# Swaps in a minibinder against Cx9C motif-containing protein 4

The target is the mitochondrial Cx9C motif-containing protein 4 from Hypocreales.

Target sequence: MTDQAQSPPKNDVDAKPACHPRACAIQDCLTRNNYNEAKCQDAVKALYECCNAFYERYGDDASTPSCPKPSLLRLKMKQQSEGR

Starting binder, the first template: NSIIDVDIEQYRNVAEDKRFPKEIREKMAALLKQVLDLQSQLRKNPGSEEIKRRFRAKLQQGNRVFKKAMVELAQ

The predicted pose of the binder on its target:
């Protein structure tokens, strides 16, 4: 089997603030790829997965600067799945 | 589905969240405004290497402020 799907690492949701390693990873990816956005979509997907896990764990009233609000997060994740 | 929209939301979150010191919120808001302006310029002239360079430089500045803000929130 060539693909191994996994939940975001547990420490990302528990990071302080939550999910900031995934937010920083997007910036690192863009810098590494000379801001070629197409090469960094997996990093964005990983952030959204962390944000979804954050809200599932702490509730929609929680917040972290790394994540869009729950309604926008849901929209962005729907848009990603429809882009396939 | 632009990755820059993610950066914009992150910068806006810092600029609008009172958990951050006022100085950081104001710096992030100013950088957000400049990023949005350069994004608009790039849409009008997407092949301009000068505008791309300025856009990337401004995003790097915003990233540094964002990372610093994350560290300060963690204490």

All structures here are predicted, and every outcome is computed from them rather than measured.

## Trial 1: lysine in place of Arg19

Lysine in place of the binder's Arg19 is predicted to be tolerated, with no gain, so the template stays. This loop arginine hydrogen-bonds to target Ser63, whereas lysine finds no lasting partner. The bond may matter little, or new contacts from binder Gln10 to target Ser66 and from binder Arg56 to target Asn34 may compensate.

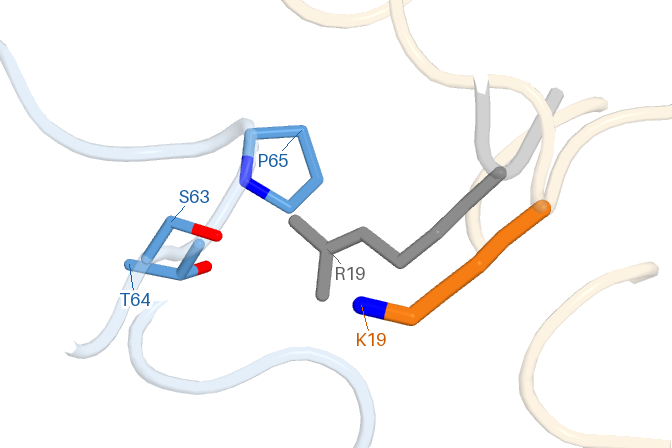
Lysine (new, orange) in place of Arg19 (old, gray), with target Ser63, Thr64 and Pro65 in blue. In every panel, a dashed line is a polar contact in that particular model; the text counts only contacts that most of the models share.

## Trial 2: tyrosine in place of Lys67

Tyrosine in place of Lys67, in the binder's third helix, ranks about the same and is not kept. Lysine rests against target Cys24 and forms a salt bridge with Asp28. With tyrosine the binder docks differently, and the ring meets target Glu37 and Val44, so the tie says little about how tyrosine suits the original site.

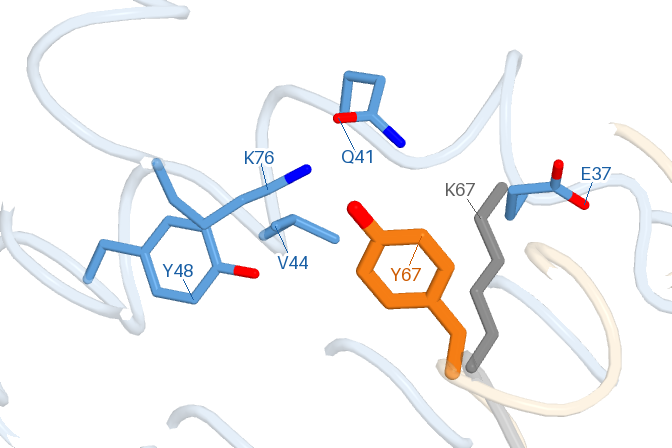
Tyrosine in place of Lys67, with the old binder laid onto the new pose near target Glu37, Gln41 and Val44.

## Trial 3: glutamate in place of Asp5

Predicted binding is essentially unchanged with glutamate in place of Asp5, in the binder's first helix. Both acids form a salt bridge with target Lys76, whose flexible side chain probably accommodates either length. The template keeps aspartate.

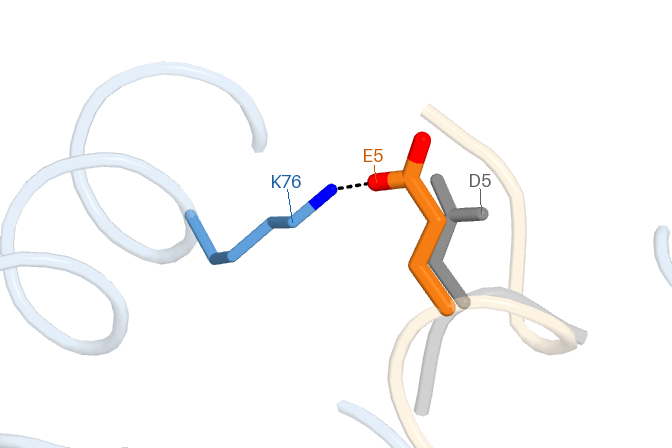
Glutamate in place of Asp5, beside target Lys76.

## Trial 4: swaps to Gln1, Glu13 and Lys19

With glutamine in place of Asn1, glutamate in place of Asn13 and lysine in place of Arg19, the binder ranks far worse and is set aside. No reliable docking emerges, so the new contacts are unknown.

In the template, Asn1 only grazes the target, while Asn13 in the first helix hydrogen-bonds to the backbone of target Pro65 and Cys67. Since Lys19 alone is tolerated, Glu13 is the likeliest cause, though it is not isolated. Unlike an amide, a carboxylate cannot donate a hydrogen bond.

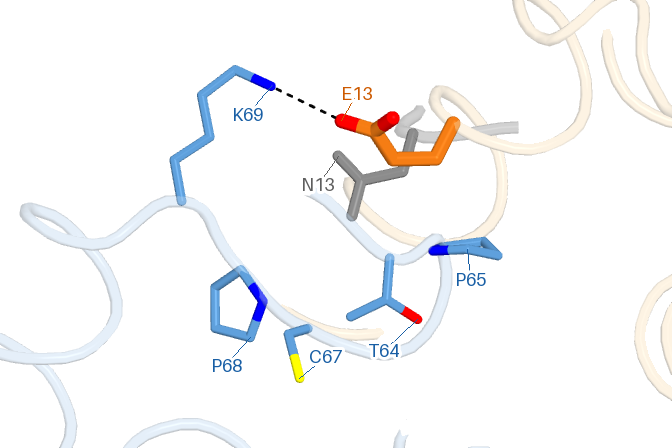
Glutamate in place of Asn13, with target Pro65, Cys67 and Lys69.

## Trial 5: arginine in place of Lys67

Arginine in place of the binder's Lys67 is predicted to boost binding, and this design becomes the template. Arginine keeps the packing against target Cys24 and the salt bridge with Asp28, and adds a hydrogen bond to the Cys24 backbone. Its broad guanidinium group plausibly serves both partners better than lysine's single amine. Elsewhere, binder Gln10 gains a hydrogen bond to the target's Ser66 backbone, and binder Asn13 gains one to target Lys69.

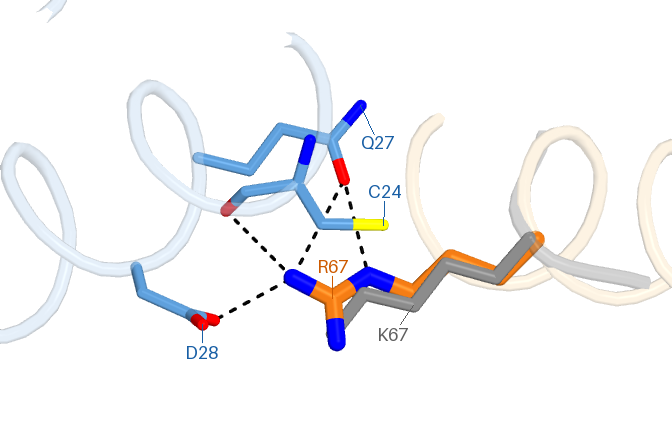
Arginine in place of Lys67, with target Cys24, Gln27 and Asp28.

## Trial 6: tryptophan in place of Asn13

Predicted binding is far weaker with tryptophan in place of the binder's Asn13. The indole lies against target Ser63, Pro65 and Lys69, but all of asparagine's hydrogen bonds disappear. Extra surface seems a poor substitute for polar pairing with this target loop, and the template stands.

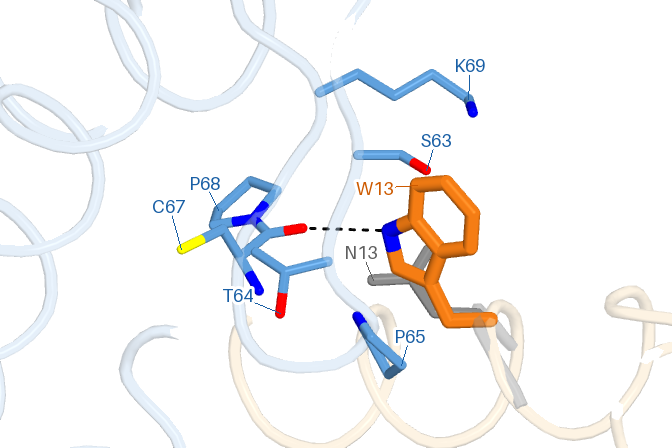
Tryptophan in place of Asn13, with target Ser63, Pro65 and Lys69.

## Trial 7: tyrosine in place of Asn13

Tyrosine in place of the binder's Asn13 is predicted to be severely damaging and is dropped. It hydrogen-bonds to target Ser63 and lies along Ser63, Thr64 and Pro65, but makes none of asparagine's backbone bonds. Binder Ile3 also loses target Gln41, and binder Ile4 loses target Tyr35, suggesting that the bulky ring disturbs the seating of the first helix.

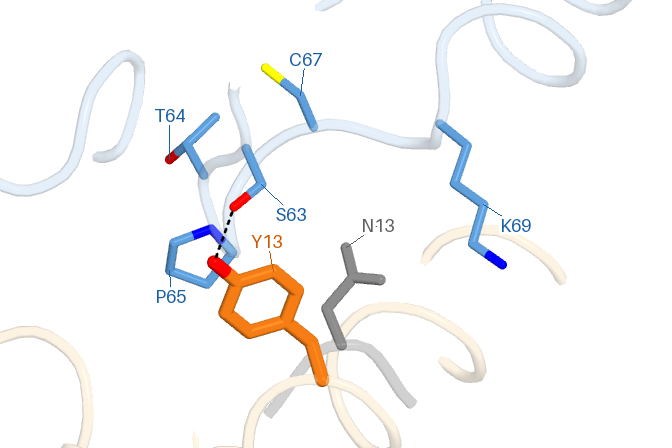
Tyrosine in place of Asn13, with target Ser63, Thr64 and Pro65.

## Trial 8: swaps to Lys3, Ser9 and Glu56

Lysine in place of Ile3, serine in place of Glu9 and glutamate in place of Arg56 give a binder that ranks far worse, leaving the template unchanged. Ile3, at the start of the first helix, nestles among target Leu30, Glu37, Cys40, Gln41 and Val44. Lysine retains only Glu37 and Val44.

Binder Ser9 hardly reaches target Pro68 and Leu72, where glutamate packs, while Glu56 in the third helix still meets target Tyr35. A charge on the hydrophobic patch around target Leu30 is a plausible cost, but the swaps are not separated.

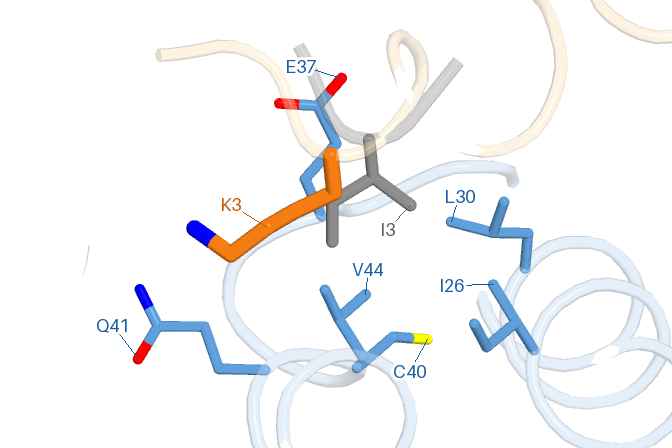
Lysine in place of Ile3, with target Leu30, Glu37, Cys40 and Val44.

## Trial 9: swaps to Gln1, Gly13 and Glu19

Together, glutamine in place of Asn1, glycine in place of Asn13 and glutamate in place of Arg19 are predicted to diminish binding, and none is kept. The binder's first residue gives up the hydrogen bonds it makes to target Lys76 and Gln79 in this template. Neither Gly13 nor Glu19 stays in contact with the target, and binder Leu73 slips off target Pro65. A looser hold on that target loop may explain the decline, along with glycine's tendency to destabilize helices.

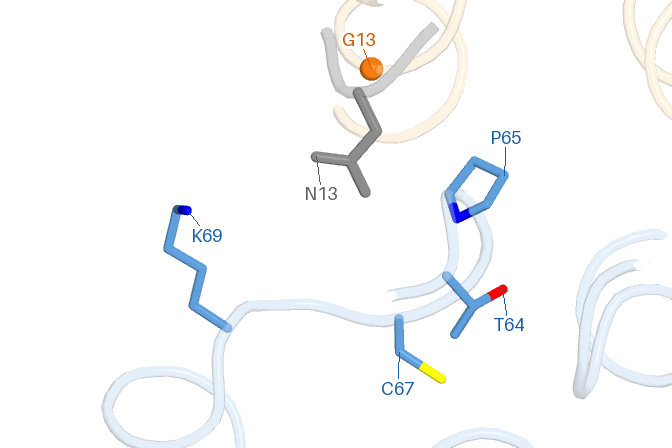
Glycine in place of Asn13, with target Pro65, Cys67 and Lys69.

## Trial 10: aspartate in place of Leu73

The design with aspartate in place of Leu73 is expected to be a weaker binder, so leucine stays. Near the end of the binder's third helix, leucine covers target Pro17 and Pro65, while aspartate holds on to neither. These nonpolar rings probably offer little to a short, charged side chain that prefers water.

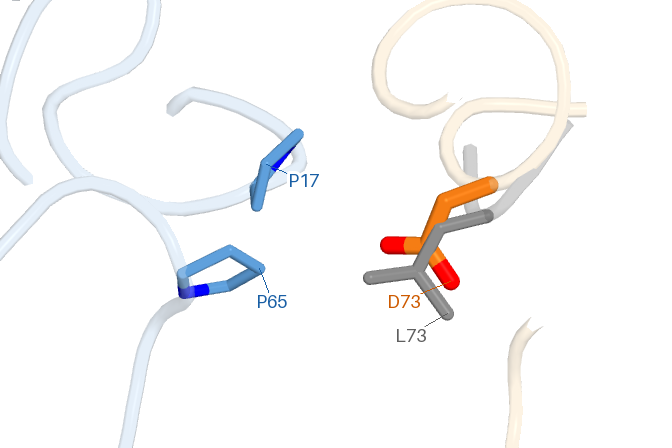
Aspartate in place of Leu73, with target Pro17 and Pro65.

## Trial 11: proline in place of Ile3

Predicted binding is far stronger with proline in place of the binder's Ile3, and the swap enters the template. Proline still sits against target Leu30, Glu37, Cys40 and Val44, although it gives up the Gln41 contact and a backbone hydrogen bond to Glu37. Binder Ile4 now reaches target Leu30, and binder Asn1 gains hydrogen bonds to target Gln41 and the Lys76 backbone. Binder Asn13 loses its bond to target Lys69.

Proline often suits the first turn of a helix. Its compact, rigid ring may fit this patch while positioning its neighbours.

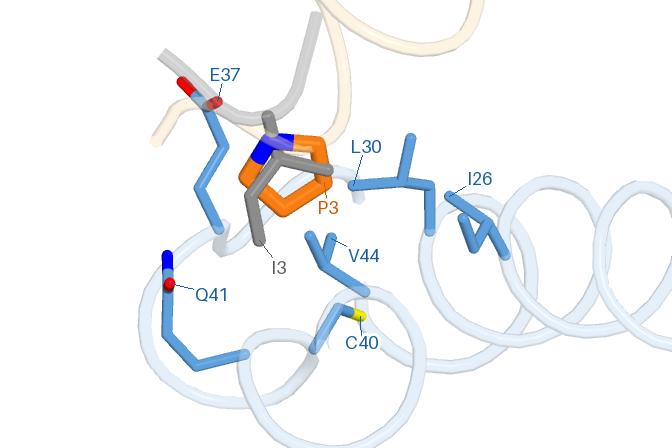
Proline in place of Ile3, with target Leu30, Glu37, Cys40 and Val44.

## Trial 12: isoleucine in place of Arg56

Isoleucine in place of the binder's Arg56 ranks level with the template and is not adopted here. Both side chains lean on target Tyr35, which suggests that this contact depends on nonpolar surface more than on positive charge.

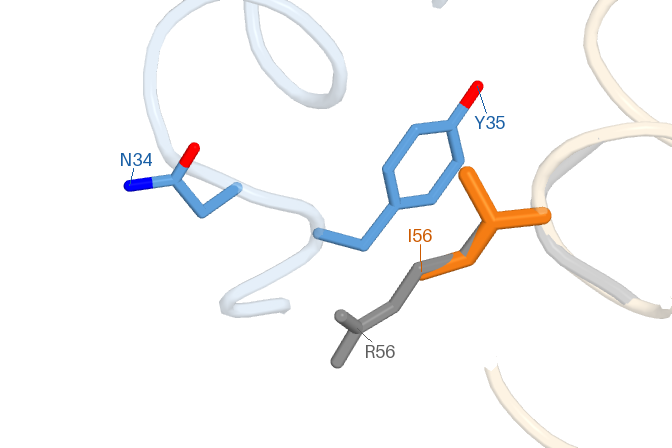
Isoleucine in place of Arg56, with target Asn34 and Tyr35.

## Trial 13: swaps to Leu7, His13 and Ile56

A binder with leucine in place of Asp7, histidine in place of Asn13 and isoleucine in place of Arg56 ranks worse, and the template holds. Leu7, in the first helix, settles against target Ile26, Gln27 and Leu30, which aspartate only brushes. His13 keeps the backbone bond to target Pro65 but not to Cys67, and Ile56 stays on target Tyr35.

Binder Ile4 and Gln10 also lose target Leu30 and Ser66, respectively. Since Ile56 alone is neutral, suspicion falls on Leu7, His13 or both.

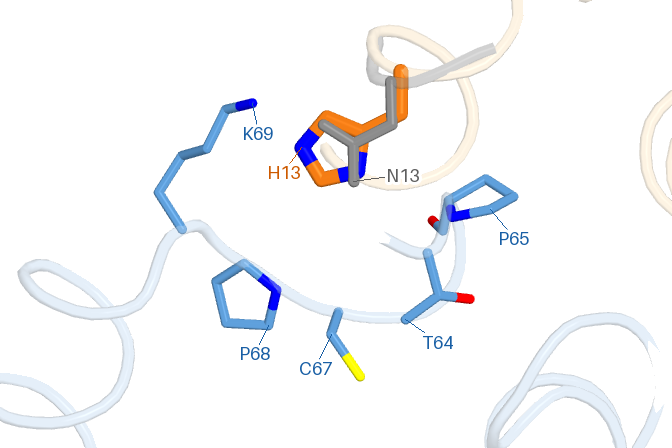
Histidine in place of Asn13, with target Thr64, Pro65 and Cys67.

## Trial 14: swaps to Val4, Lys59 and Leu60

Valine in place of Ile4, lysine in place of Leu59 and leucine in place of Gln60 are jointly predicted to be very damaging and are discarded. Binder Ile4 spans target Leu30, Tyr35 and Glu37, with a backbone hydrogen bond to Glu37. The shorter valine keeps only the Glu37 packing.

In the binder's third helix, Lys59 still meets target Tyr35, and Leu60 picks up target Thr31. Binder Asn1, Val6 and Arg19 also lose contacts. Thinner hydrophobic cover around target Leu30 and Tyr35 is a reasonable explanation, though no single swap can be blamed.

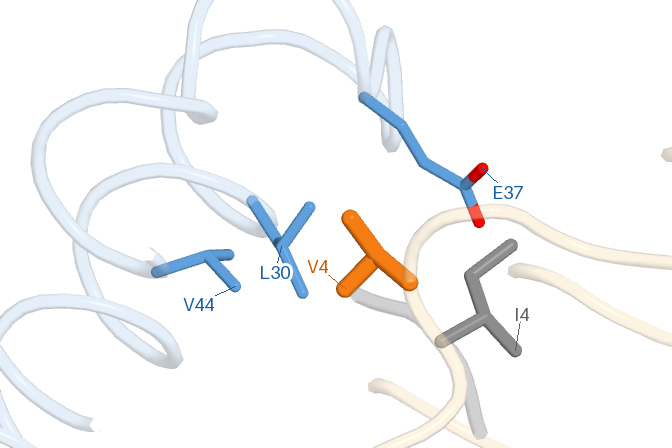
Valine in place of Ile4, with the old binder laid onto the new pose near target Leu30, Glu37 and Val44.

## Trial 15: swaps to Tyr3, Thr67 and Phe73

With tyrosine in place of Pro3, threonine in place of Arg67 and phenylalanine in place of Leu73, predicted binding is weaker, and the template is retained. Binder Tyr3 extends to target Ile26, Leu47 and Tyr48 but leaves Cys40, and the contacts that binder Asn1 and Ile4 gain alongside proline vanish.

Thr67 still touches target Cys24, without arginine's hydrogen bonds or its salt bridge to Asp28. Phe73 keeps target Pro17 but trades Pro65 for Lys16. Any of these losses could outweigh the added packing.

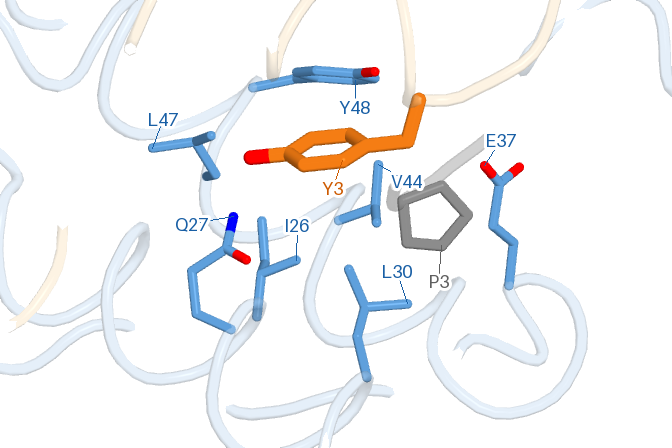
Tyrosine in place of Pro3, with target Ile26, Leu30, Val44, Leu47 and Tyr48.

## Trial 16: phenylalanine in place of Gln10

Phenylalanine in place of Gln10, in the binder's first helix, ranks worse, so the template is unchanged. Glutamine rests on target Ser66 and hydrogen-bonds to its backbone, a bond the phenyl ring cannot make. The binder adopts a different pose, with the ring against target Leu72, Lys76 and Gln79. The decline may therefore reflect the whole rearrangement.

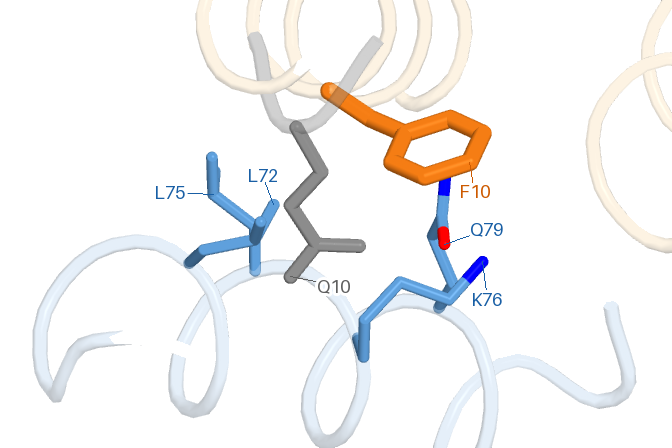
Phenylalanine in place of Gln10, with the old binder laid onto the new pose near target Leu72, Lys76 and Gln79.

## Trial 17: swaps to Phe10, Arg52 and Ile56

Phenylalanine in place of Gln10, arginine in place of Lys52 and isoleucine in place of Arg56 are jointly predicted to be advantageous, and all join the template. Here binder Phe10 lies against target Ala23, Leu47 and Ser66, a largely nonpolar setting. Arg52, in the third helix, hydrogen-bonds to the backbone of target Asn34, whereas lysine has no stable partner. Ile56 remains on target Tyr35, binder Pro3 reaches target Gln41, and binder Asp7 bonds to target Gln27.

Phe10 alone ranks worse and Ile56 alone is neutral. Arg52 may help hold a pose in which the ring fits, but it is never tested alone, so the credit belongs to the combination.

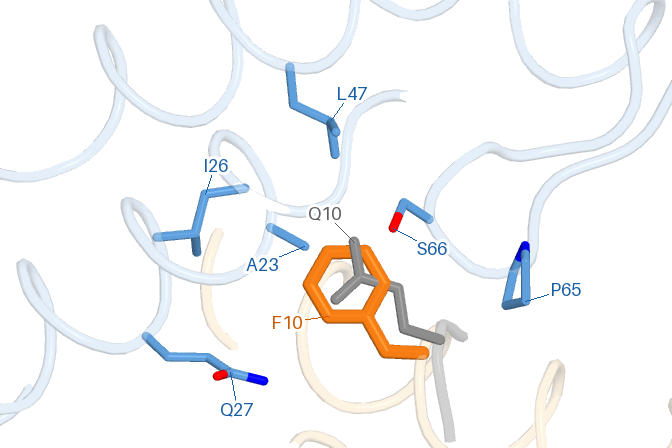
Phenylalanine in place of Gln10, with target Ala23, Leu47 and Ser66.

## Trial 18: swaps to Ser1, Pro20 and His59

Serine in place of Asn1, proline in place of Phe20 and histidine in place of Leu59 leave predicted binding about the same and are not carried forward. Binder Ser1 keeps the backbone bond to target Gln41 and adds packing and a hydrogen bond with Tyr48. His59 both touches and hydrogen-bonds to target Tyr35. In the binder's loop, Pro20 loses phenylalanine's contact with target Pro65, so gains and losses may cancel.

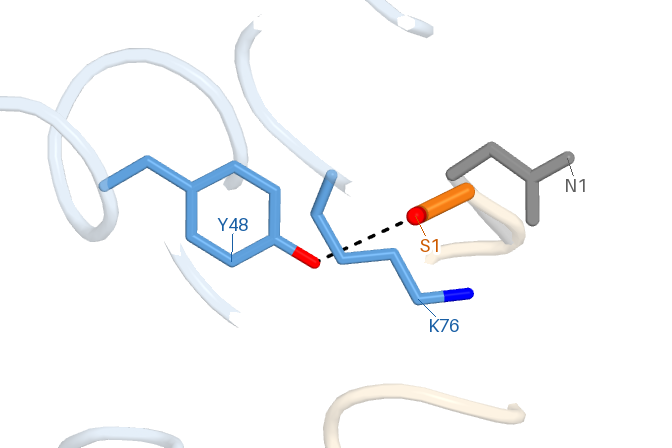
Serine in place of Asn1, with target Tyr48 and Lys76.

## Trial 19: swaps to Asn4, His10 and Asp20

The design with asparagine in place of Ile4, histidine in place of Phe10 and aspartate in place of Phe20 is expected to be a much weaker binder and is set aside. The pose shifts: binder Asn4 disengages, and His10 meets target Pro68 instead of the Ala23 and Leu47 site. Binder Asp20 leaves target Pro65 for a salt bridge with Lys76 and a hydrogen bond to Gln79. These polar contacts apparently cannot replace the hydrophobic packing that the swaps remove together.

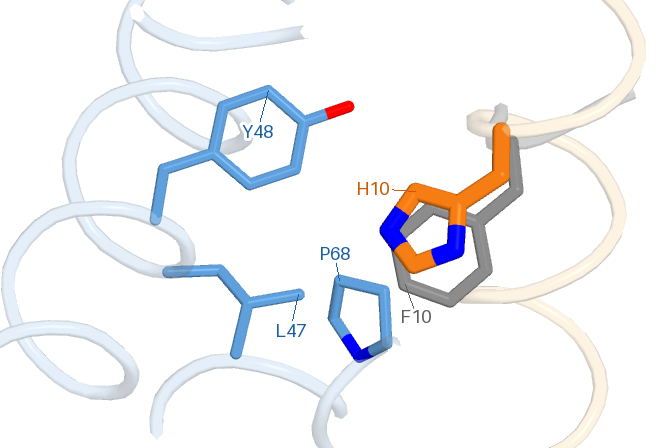
Histidine in place of Phe10, with the old binder laid onto the new pose near target Leu47, Tyr48 and Pro68.

## The resulting design

The best design overall is the template from trial 17, which carries Pro3, Phe10, Arg52, Ile56 and Arg67. It ranks far better than the start, and its interface is predicted with confidence.

Final sequence: NSPIDVDIEFYRNVAEDKRFPKEIREKMAALLKQVLDLQSQLRKNPGSEEIRRRFIAKLQQGNRVFRKAMVELAQ

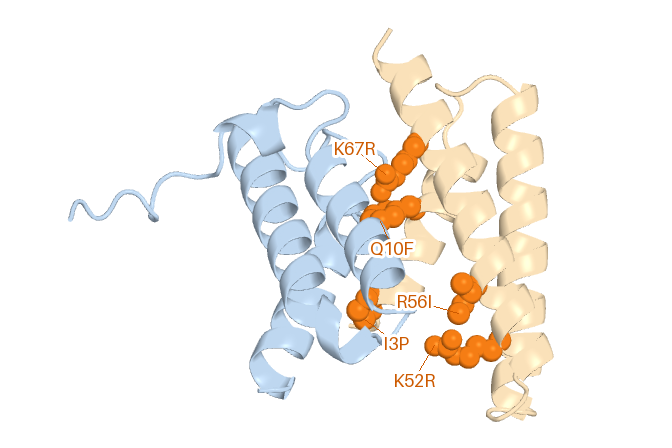
The whole final complex, with the target pale blue, the binder pale orange and the side chains that differ from the start as orange spheres.

## What this target wants from a binder

The predictions favor closely fitting nonpolar side chains at the start of the binder's first helix: proline at position 3 against target Leu30, Cys40 and Val44, and isoleucine at 4 across target Leu30 and Tyr35. Phenylalanine at 10, facing target Ala23 and Leu47, is favored only in company with binder Arg52 and Ile56.

Around target Pro65, the preferred design has a small amide, Asn13, bonding to the backbone, while binder Phe20, Met70 and Leu73 supply nonpolar cover. On the third helix, the predictions favor arginine at 67, which pairs with target Asp28 and hydrogen-bonds to Gln27 and the Cys24 backbone. They are more permissive at binder positions 5 (either acid), 19 (arginine or lysine) and 56 (arginine or isoleucine).

The clearest things to avoid are large aromatics at 13 and aspartate at 73, each predicted to diminish binding on its own. Lysine or tyrosine at 3, smaller or polar residues at 4, and the other replacements tried at 13 also look unfavorable, although that evidence comes only from combined swaps.